Changing a nanobody against a RovC-like protein

The target is a bacterial T6SS transcription factor RovC-like DNA binding domain-containing protein.

Target sequence: MSLSGAPSKDTSLVSPSNSLPIKDVAPSEPHVTEYDREHITIYLRLLDAAEDKASWEEAAQIVLGIDPAREPERARRAHETHLARARWLSAKGYRDLLREG

Starting nanobody, numbered sequentially along the chain: QVQLQESGGGLVQPGGSLRLSCAASGFGNPLARYSWVRQAPGEGREWVSSISGLDGSTYYADSVKGRFTIARDNVKNTLYLLMDSLKSDDTAVYYCAKGIFLNPDSLEFSYWGQGTQVTVSS

In silico complex, binder last:
Amino acid sequence: MSLSGAPSKDTSLVSPSNSLPIKDVAPSEPHVTEYDREHITIYLRLLDAAEDKASWEEAAQIVLGIDPAREPERARRAHETHLARARWLSAKGYRDLLREG
Amino acid sequence: QVQLQESGGGLVQPGGSLRLSCAASGFGNPLARYSWVRQAPGEGREWVSSISGLDGSTYYADSVKGRFTIARDNVKNTLYLLMDSLKSDDTAVYYCAKGIFLNPDSLEFSYWGQGTQVTVSS
């Protein structure tokens, strides 16, 4: 019997953590991936930043933790692909999340 | 940056009504859930109500269903909690909160306000 003994998620008041690694390029699969599930809060924050008219540099630094001055090409690509993924999730991909609830 | 600020709390008699407001930016996020959560003195936090940023669906805890109404005004960027038929058990600090649209009764949130006190006493 191979059970992964994953602990229950904590429902604490403040959980702005983005401790999981960020890929340089977000998924482009037509279905929600495990990476997407693990980073859905990142996607929420990217959509908020875009609505607030933050620059891609500011969003990459604050939300993705990639310094655009030190790694401008990595920061720009990570921001572009993750924002596009967040928009896909809000339009279509969210249905996969609801089905697996 | 998303900021949440509640207002409208106060002292009210049993059976009374109150409208809480939460000034916020970022109501255009379809992945968001906007919620009211309360905490009575000496108790844990209790989810009260949520509204989905995706389709506007509303959800209520059984303890407030039929008495409380959650609403948002996208023109004013304001979340409301309209509370009717208030009872002493409704006495609490009420928080406005924003998180992911999944699990409408979850207490997991990315953003919290500072809270507004509601006191129901005769």

All structures and outcomes here are computed rather than measured, so real binding may differ.

Q: What happens when the binder has glutamate in place of Gly26 and histidine in place of Leu31, both in CDR1?

A: It is a far poorer predicted binder than the starting design, which remains the reference, and it has no reliable pose. Gly26 only grazes the target, but Leu31 nestles against target Tyr43, Leu47, Leu89 and Ser90. Polar histidine probably suits this largely hydrophobic patch badly, though glutamate may share the blame.

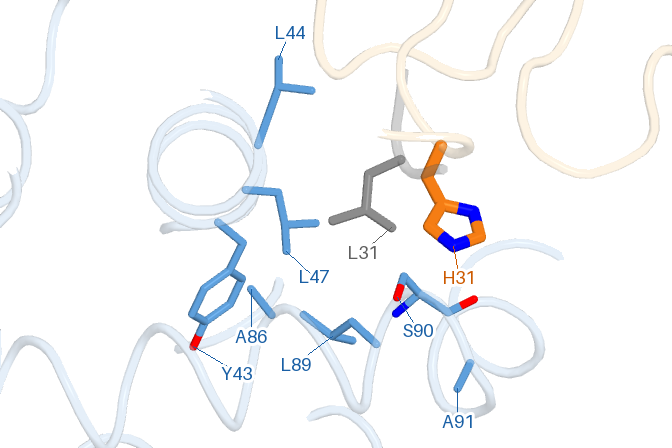
Histidine in place of Leu31 is overlaid on the reference pose near target Tyr43, Leu47 and Leu89, with the old side chain gray, the new orange and the target's residues blue. Here and below, any dashes link polar atoms that lie close in one sampled model; a bond that most other predictions lack is treated as absent in the text.

Q: What about asparagine in place of Gly26, with glutamine in place of Leu107 in CDR3?

A: The pair is expected to hurt. Gly26 just brushes target Asp48 and Glu51, and Leu107 has no lasting contact, so the contacts do not explain why the pose becomes uncertain.

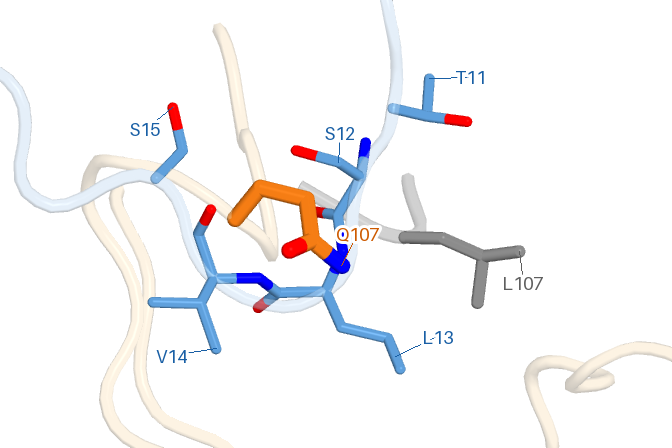
Glutamine in place of Leu107 is overlaid on the reference pose near target Ser12, Leu13 and Val14.

Q: How does lysine in place of Tyr111, in CDR3, fare?

A: This gives a much poorer predicted binder. The tyrosine hydrogen-bonds to target Asp48, and although lysine could in principle pair with that acid, no dependable pose emerges. An extra positive charge may be unwelcome near the target's Arg45.

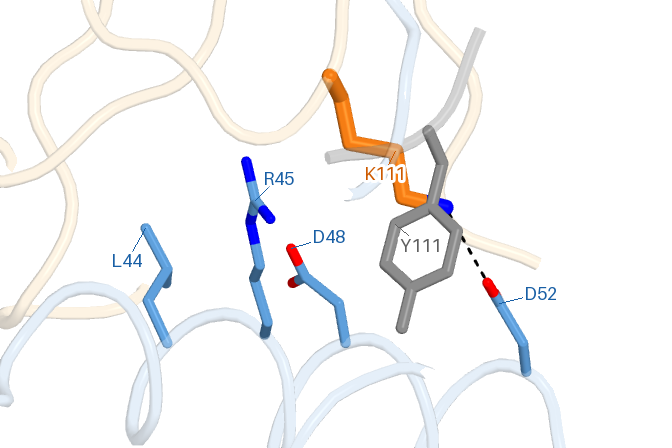
Lysine in place of Tyr111 is shown with target Arg45, Asp48 and Asp52.

Q: What follows from alanine in place of Leu31 and phenylalanine in place of CDR3's Gly99?

A: Together they are expected to hurt badly, leaving the binder's position unresolved. Alanine is probably too short to fill leucine's place against target Tyr43, Leu47 and Leu89. Phenylalanine may also crowd the spot where glycine skims target Leu44.

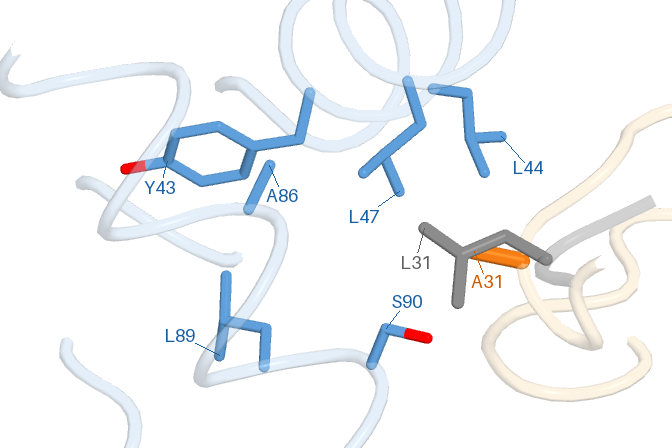
Alanine in place of Leu31 is shown with target Tyr43, Leu47 and Leu89.

Q: And glutamate in place of Ala32, in CDR1, with proline in place of Tyr111?

A: The variant is a far poorer predicted binder, without a trustworthy pose. Glutamate brings a charge where alanine lightly meets the target's hydrophobic Leu44. Proline restricts the backbone and cannot make tyrosine's hydrogen bond to target Asp48. Either change could be responsible.

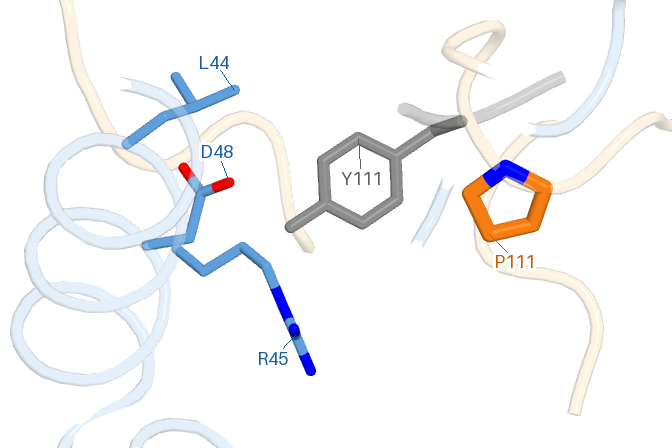
Proline in place of Tyr111 is overlaid on the reference pose near target Leu44, Arg45 and Asp48.

Q: What does isoleucine in place of Leu54 do in CDR2?

A: It is expected to help, and this design becomes the reference. Leucine rests against target Tyr94, while isoleucine, in a shifted pose, reaches both Tyr94 and Ser90. The two are equal in size, so branching nearer the backbone seems to fit this surface better.

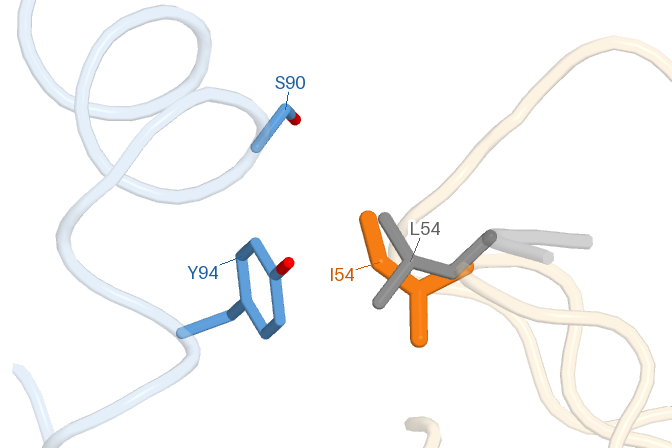
Isoleucine in place of Leu54 is shown with target Ser90 and Tyr94.

Q: How about tyrosine in place of Gly26 and tryptophan in place of Ile100, in CDR3?

A: The result is a much poorer predicted binder. The pose moves, and tyrosine settles against target Glu51. However, Ile100 touches target Ile40, Thr41 and Leu44, and tryptophan keeps only Ile40. Its broad ring may fit this helix poorly, though the loss of glycine could matter too.

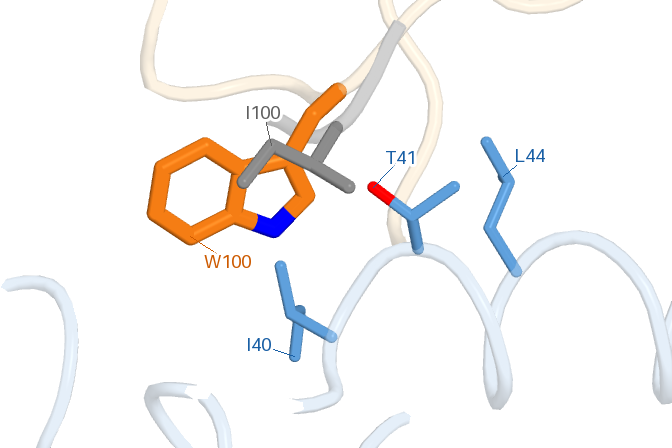
Tryptophan in place of Ile100 is shown with target Ile40, Thr41 and Leu44.

Q: What if CDR1 has lysine in place of Phe27 and asparagine in place of Gly28?

A: This is expected to hurt greatly. In the reference, Phe27 grazes target Glu51 and Gly28 makes a backbone hydrogen bond to it, whereas the variant cannot be placed with confidence. Losing either the aromatic ring or glycine's flexibility might reshape the loop.

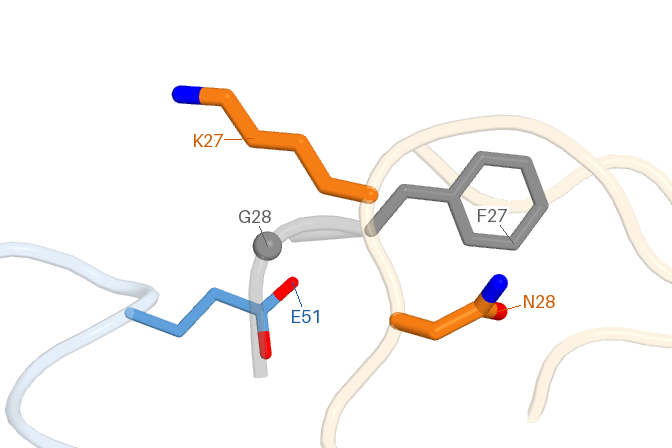
Lysine in place of Phe27 and asparagine in place of Gly28 are shown with target Glu51.

Q: What if CDR3 has aspartate in place of Ser110 and glycine in place of Tyr111?

A: This is a far better predicted binder, and it becomes the reference. Serine hardly reaches target Thr41 and Leu44, while aspartate lies against target Leu44 and Arg45 and forms a salt bridge with the arginine. Glycine gives up the hydrogen bond to target Asp48. As the pose shifts, binder Ser25 gains a hydrogen bond to target Asp52, and binder Ile100 loses its packing against target Leu44. The new charge pair plausibly contributes, but so might the room that glycine frees.

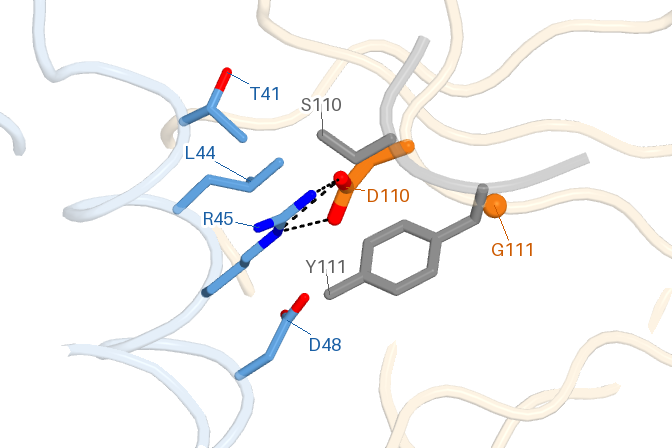
Aspartate in place of Ser110 and glycine in place of Tyr111 are shown with target Leu44, Arg45 and Asp48.

Q: What comes of aspartate in place of Gly28, with proline in place of CDR3's Phe101?

A: They are expected to hurt severely, and no convincing pose remains. Phe101 covers target Tyr94, Leu97 and Leu98, a hydrophobic surface that proline is unlikely to span. The new aspartate may also be repelled by target Glu51.

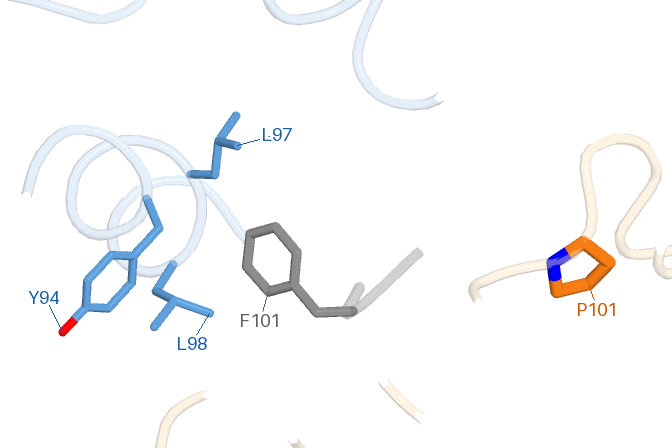
Proline in place of Phe101 is overlaid on the reference pose near target Tyr94, Leu97 and Leu98.

Q: What is the effect of leucine in place of Pro30, in CDR1?

A: This change alone makes a far poorer predicted binder, with an uncertain pose. Proline sits against target Ser90. Leucine is also nonpolar, which suggests that proline's compact shape or its hold on the backbone is what counts.

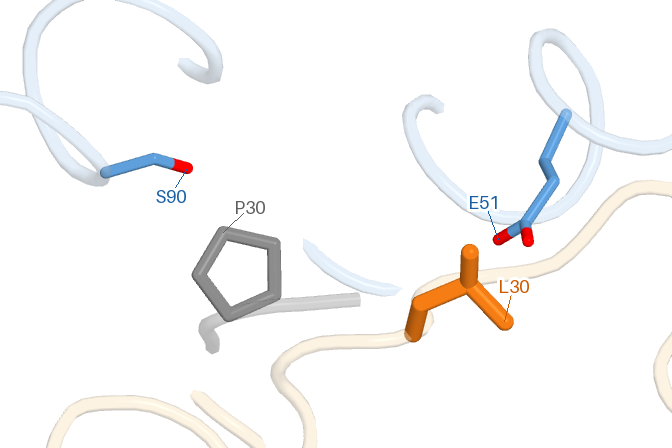
Leucine in place of Pro30 is overlaid on the reference pose near target Glu51 and Ser90.

Q: How do leucine in place of Gly28 and serine in place of Asp110 fare?

A: Both together are expected to hurt a great deal, and the binder finds no clear placement. Neutral serine cannot keep the salt bridge to target Arg45, while leucine adds bulk where glycine passes close to target Glu51. Their effects cannot be separated.

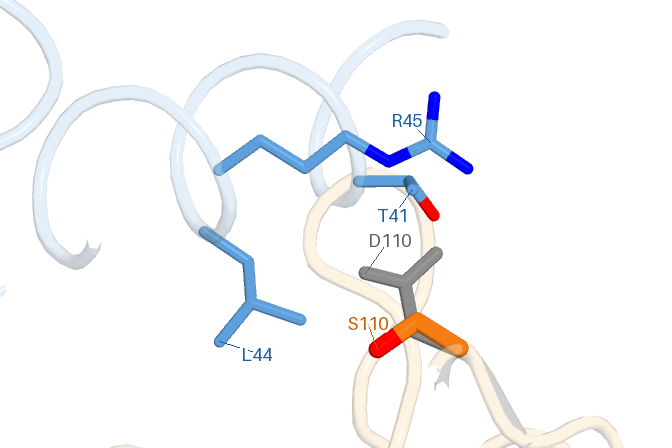
Serine in place of Asp110 is overlaid on the reference pose near target Thr41, Leu44 and Arg45.

Q: What about isoleucine in place of Ser52, in CDR2, and tyrosine in place of Asn103, in CDR3?

A: The pair is expected to help and is carried into the new reference. Neither position steadily contacts the target before or after. The pose shifts, and binder Asp110 loses its packing against target Leu44 and Arg45 while keeping the salt bridge. These contacts do not explain the gain.

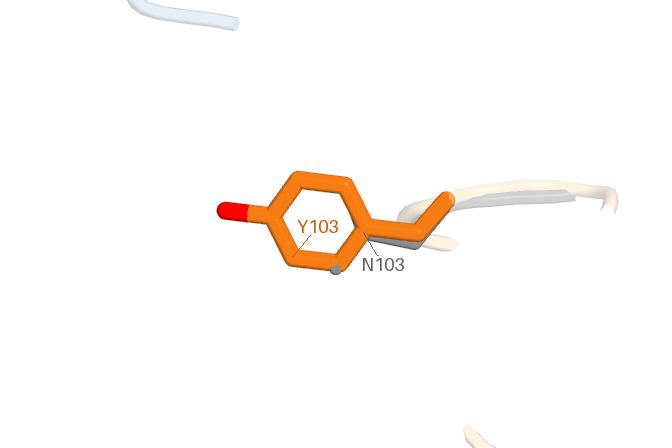
Tyrosine in place of Asn103 is shown with the old binder overlaid on the new pose and no target residue close enough to draw.

Q: What does threonine in place of Asn29 do in CDR1?

A: It yields a much poorer predicted binder that lacks a reliable pose. Asparagine hydrogen-bonds to target Asp48 and the backbone of target Leu44, while resting against Leu44 and Leu47. Threonine is also polar, but its shorter, branched side chain probably cannot reproduce the amide's bonds.

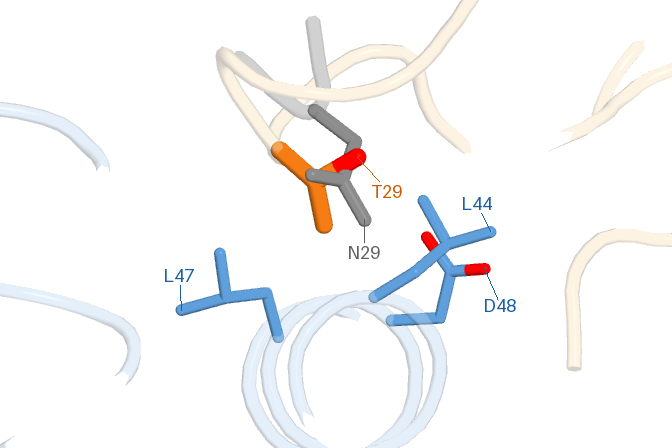
Threonine in place of Asn29 is overlaid on the reference pose near target Leu44, Leu47 and Asp48.

Q: And leucine in place of Gly99, with alanine in place of Gly111?

A: These changes are expected to hurt sharply, leaving the pose in doubt. Gly99 only skims target Leu44 and Gly111 has no consistent contact, so lost contacts explain little. CDR3 may need glycine's small size or flexibility at one or both sites.

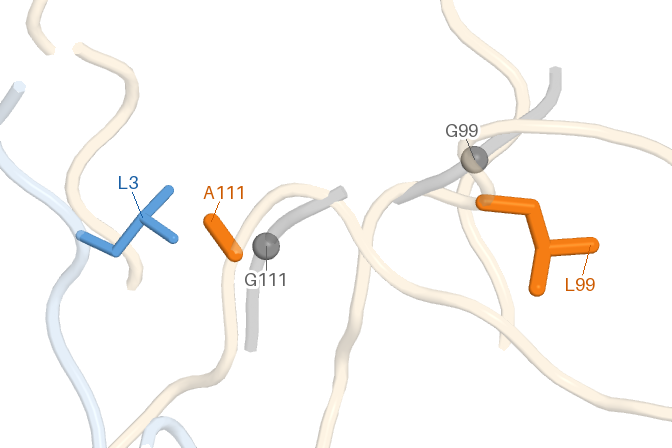
Leucine in place of Gly99 and alanine in place of Gly111 are overlaid on the reference pose with target Leu3.

Q: What happens with valine in place of Asn29 and tyrosine in place of Asp110?

A: A far poorer predicted binder results. Tyrosine lies along target Thr41, Leu44, Arg45 and Asp48 and hydrogen-bonds to Asp48, but the salt bridge is gone. Valine makes only glancing contact and none of asparagine's hydrogen bonds. In the shifted pose, binder Pro30 and Leu31 lose their packing against target Leu47, and Leu31 also loses target Tyr43. These losses appear to outweigh tyrosine's gains.

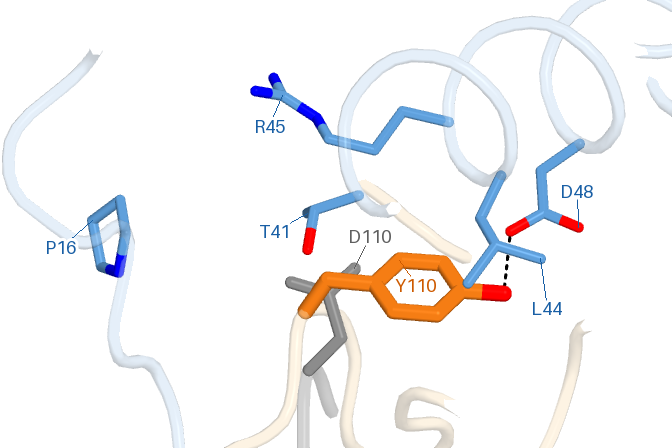
Tyrosine in place of Asp110 is shown with target Thr41, Leu44, Arg45 and Asp48.

The best design overall carries Ile52, Ile54, Tyr103, Asp110 and Gly111. It is a far better predicted binder than the start, with a confidently modelled interface.

Final sequence: QVQLQESGGGLVQPGGSLRLSCAASGFGNPLARYSWVRQAPGEGREWVSSIIGIDGSTYYADSVKGRFTIARDNVKNTLYLLMDSLKSDDTAVYYCAKGIFLYPDSLEFDGWGQGTQVTVSS

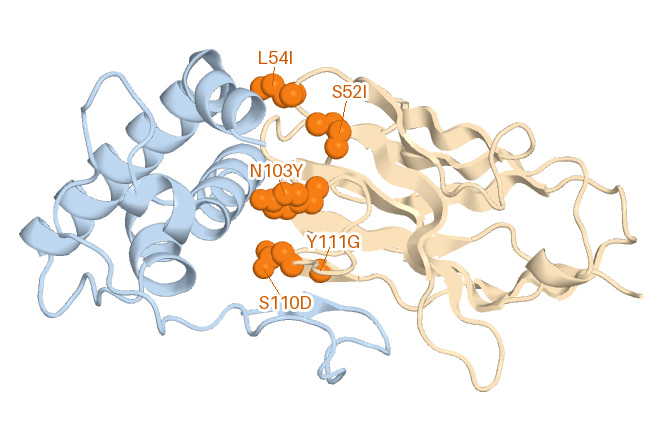
The whole final complex is shown with the target pale blue, the binder pale orange and side chains that differ from the start as orange spheres.

Against this target, the predictions favor well-fitted nonpolar side chains: leucine at binder position 31 for the patch around target Tyr43, Leu47 and Leu89, proline at 30 beside it, and isoleucine at 54 against target Ser90 and Tyr94. In CDR3, they favor keeping Ile100 against target Ile40 and Thr41, and aromatic Phe101 over target Tyr94, Leu97 and Leu98.

They also favor matched polar partners: the amide of binder Asn29 for target Asp48 and the Leu44 backbone, positive Lys98 for target Asp48, and negative Asp110, accompanied by Gly111, for target Arg45. The binder's framework adds contacts from Ser25, Arg45 and Trp112 to target Asp52, Ser12 and Leu13, respectively, though no step varies these or Lys98.

The clearest changes to avoid are threonine at binder position 29, leucine at 30 and lysine at 111. Replacing Leu31, Ile100, Phe101 or the glycines at 26, 28 and 99 is also expected to hurt, although that evidence comes only from paired changes.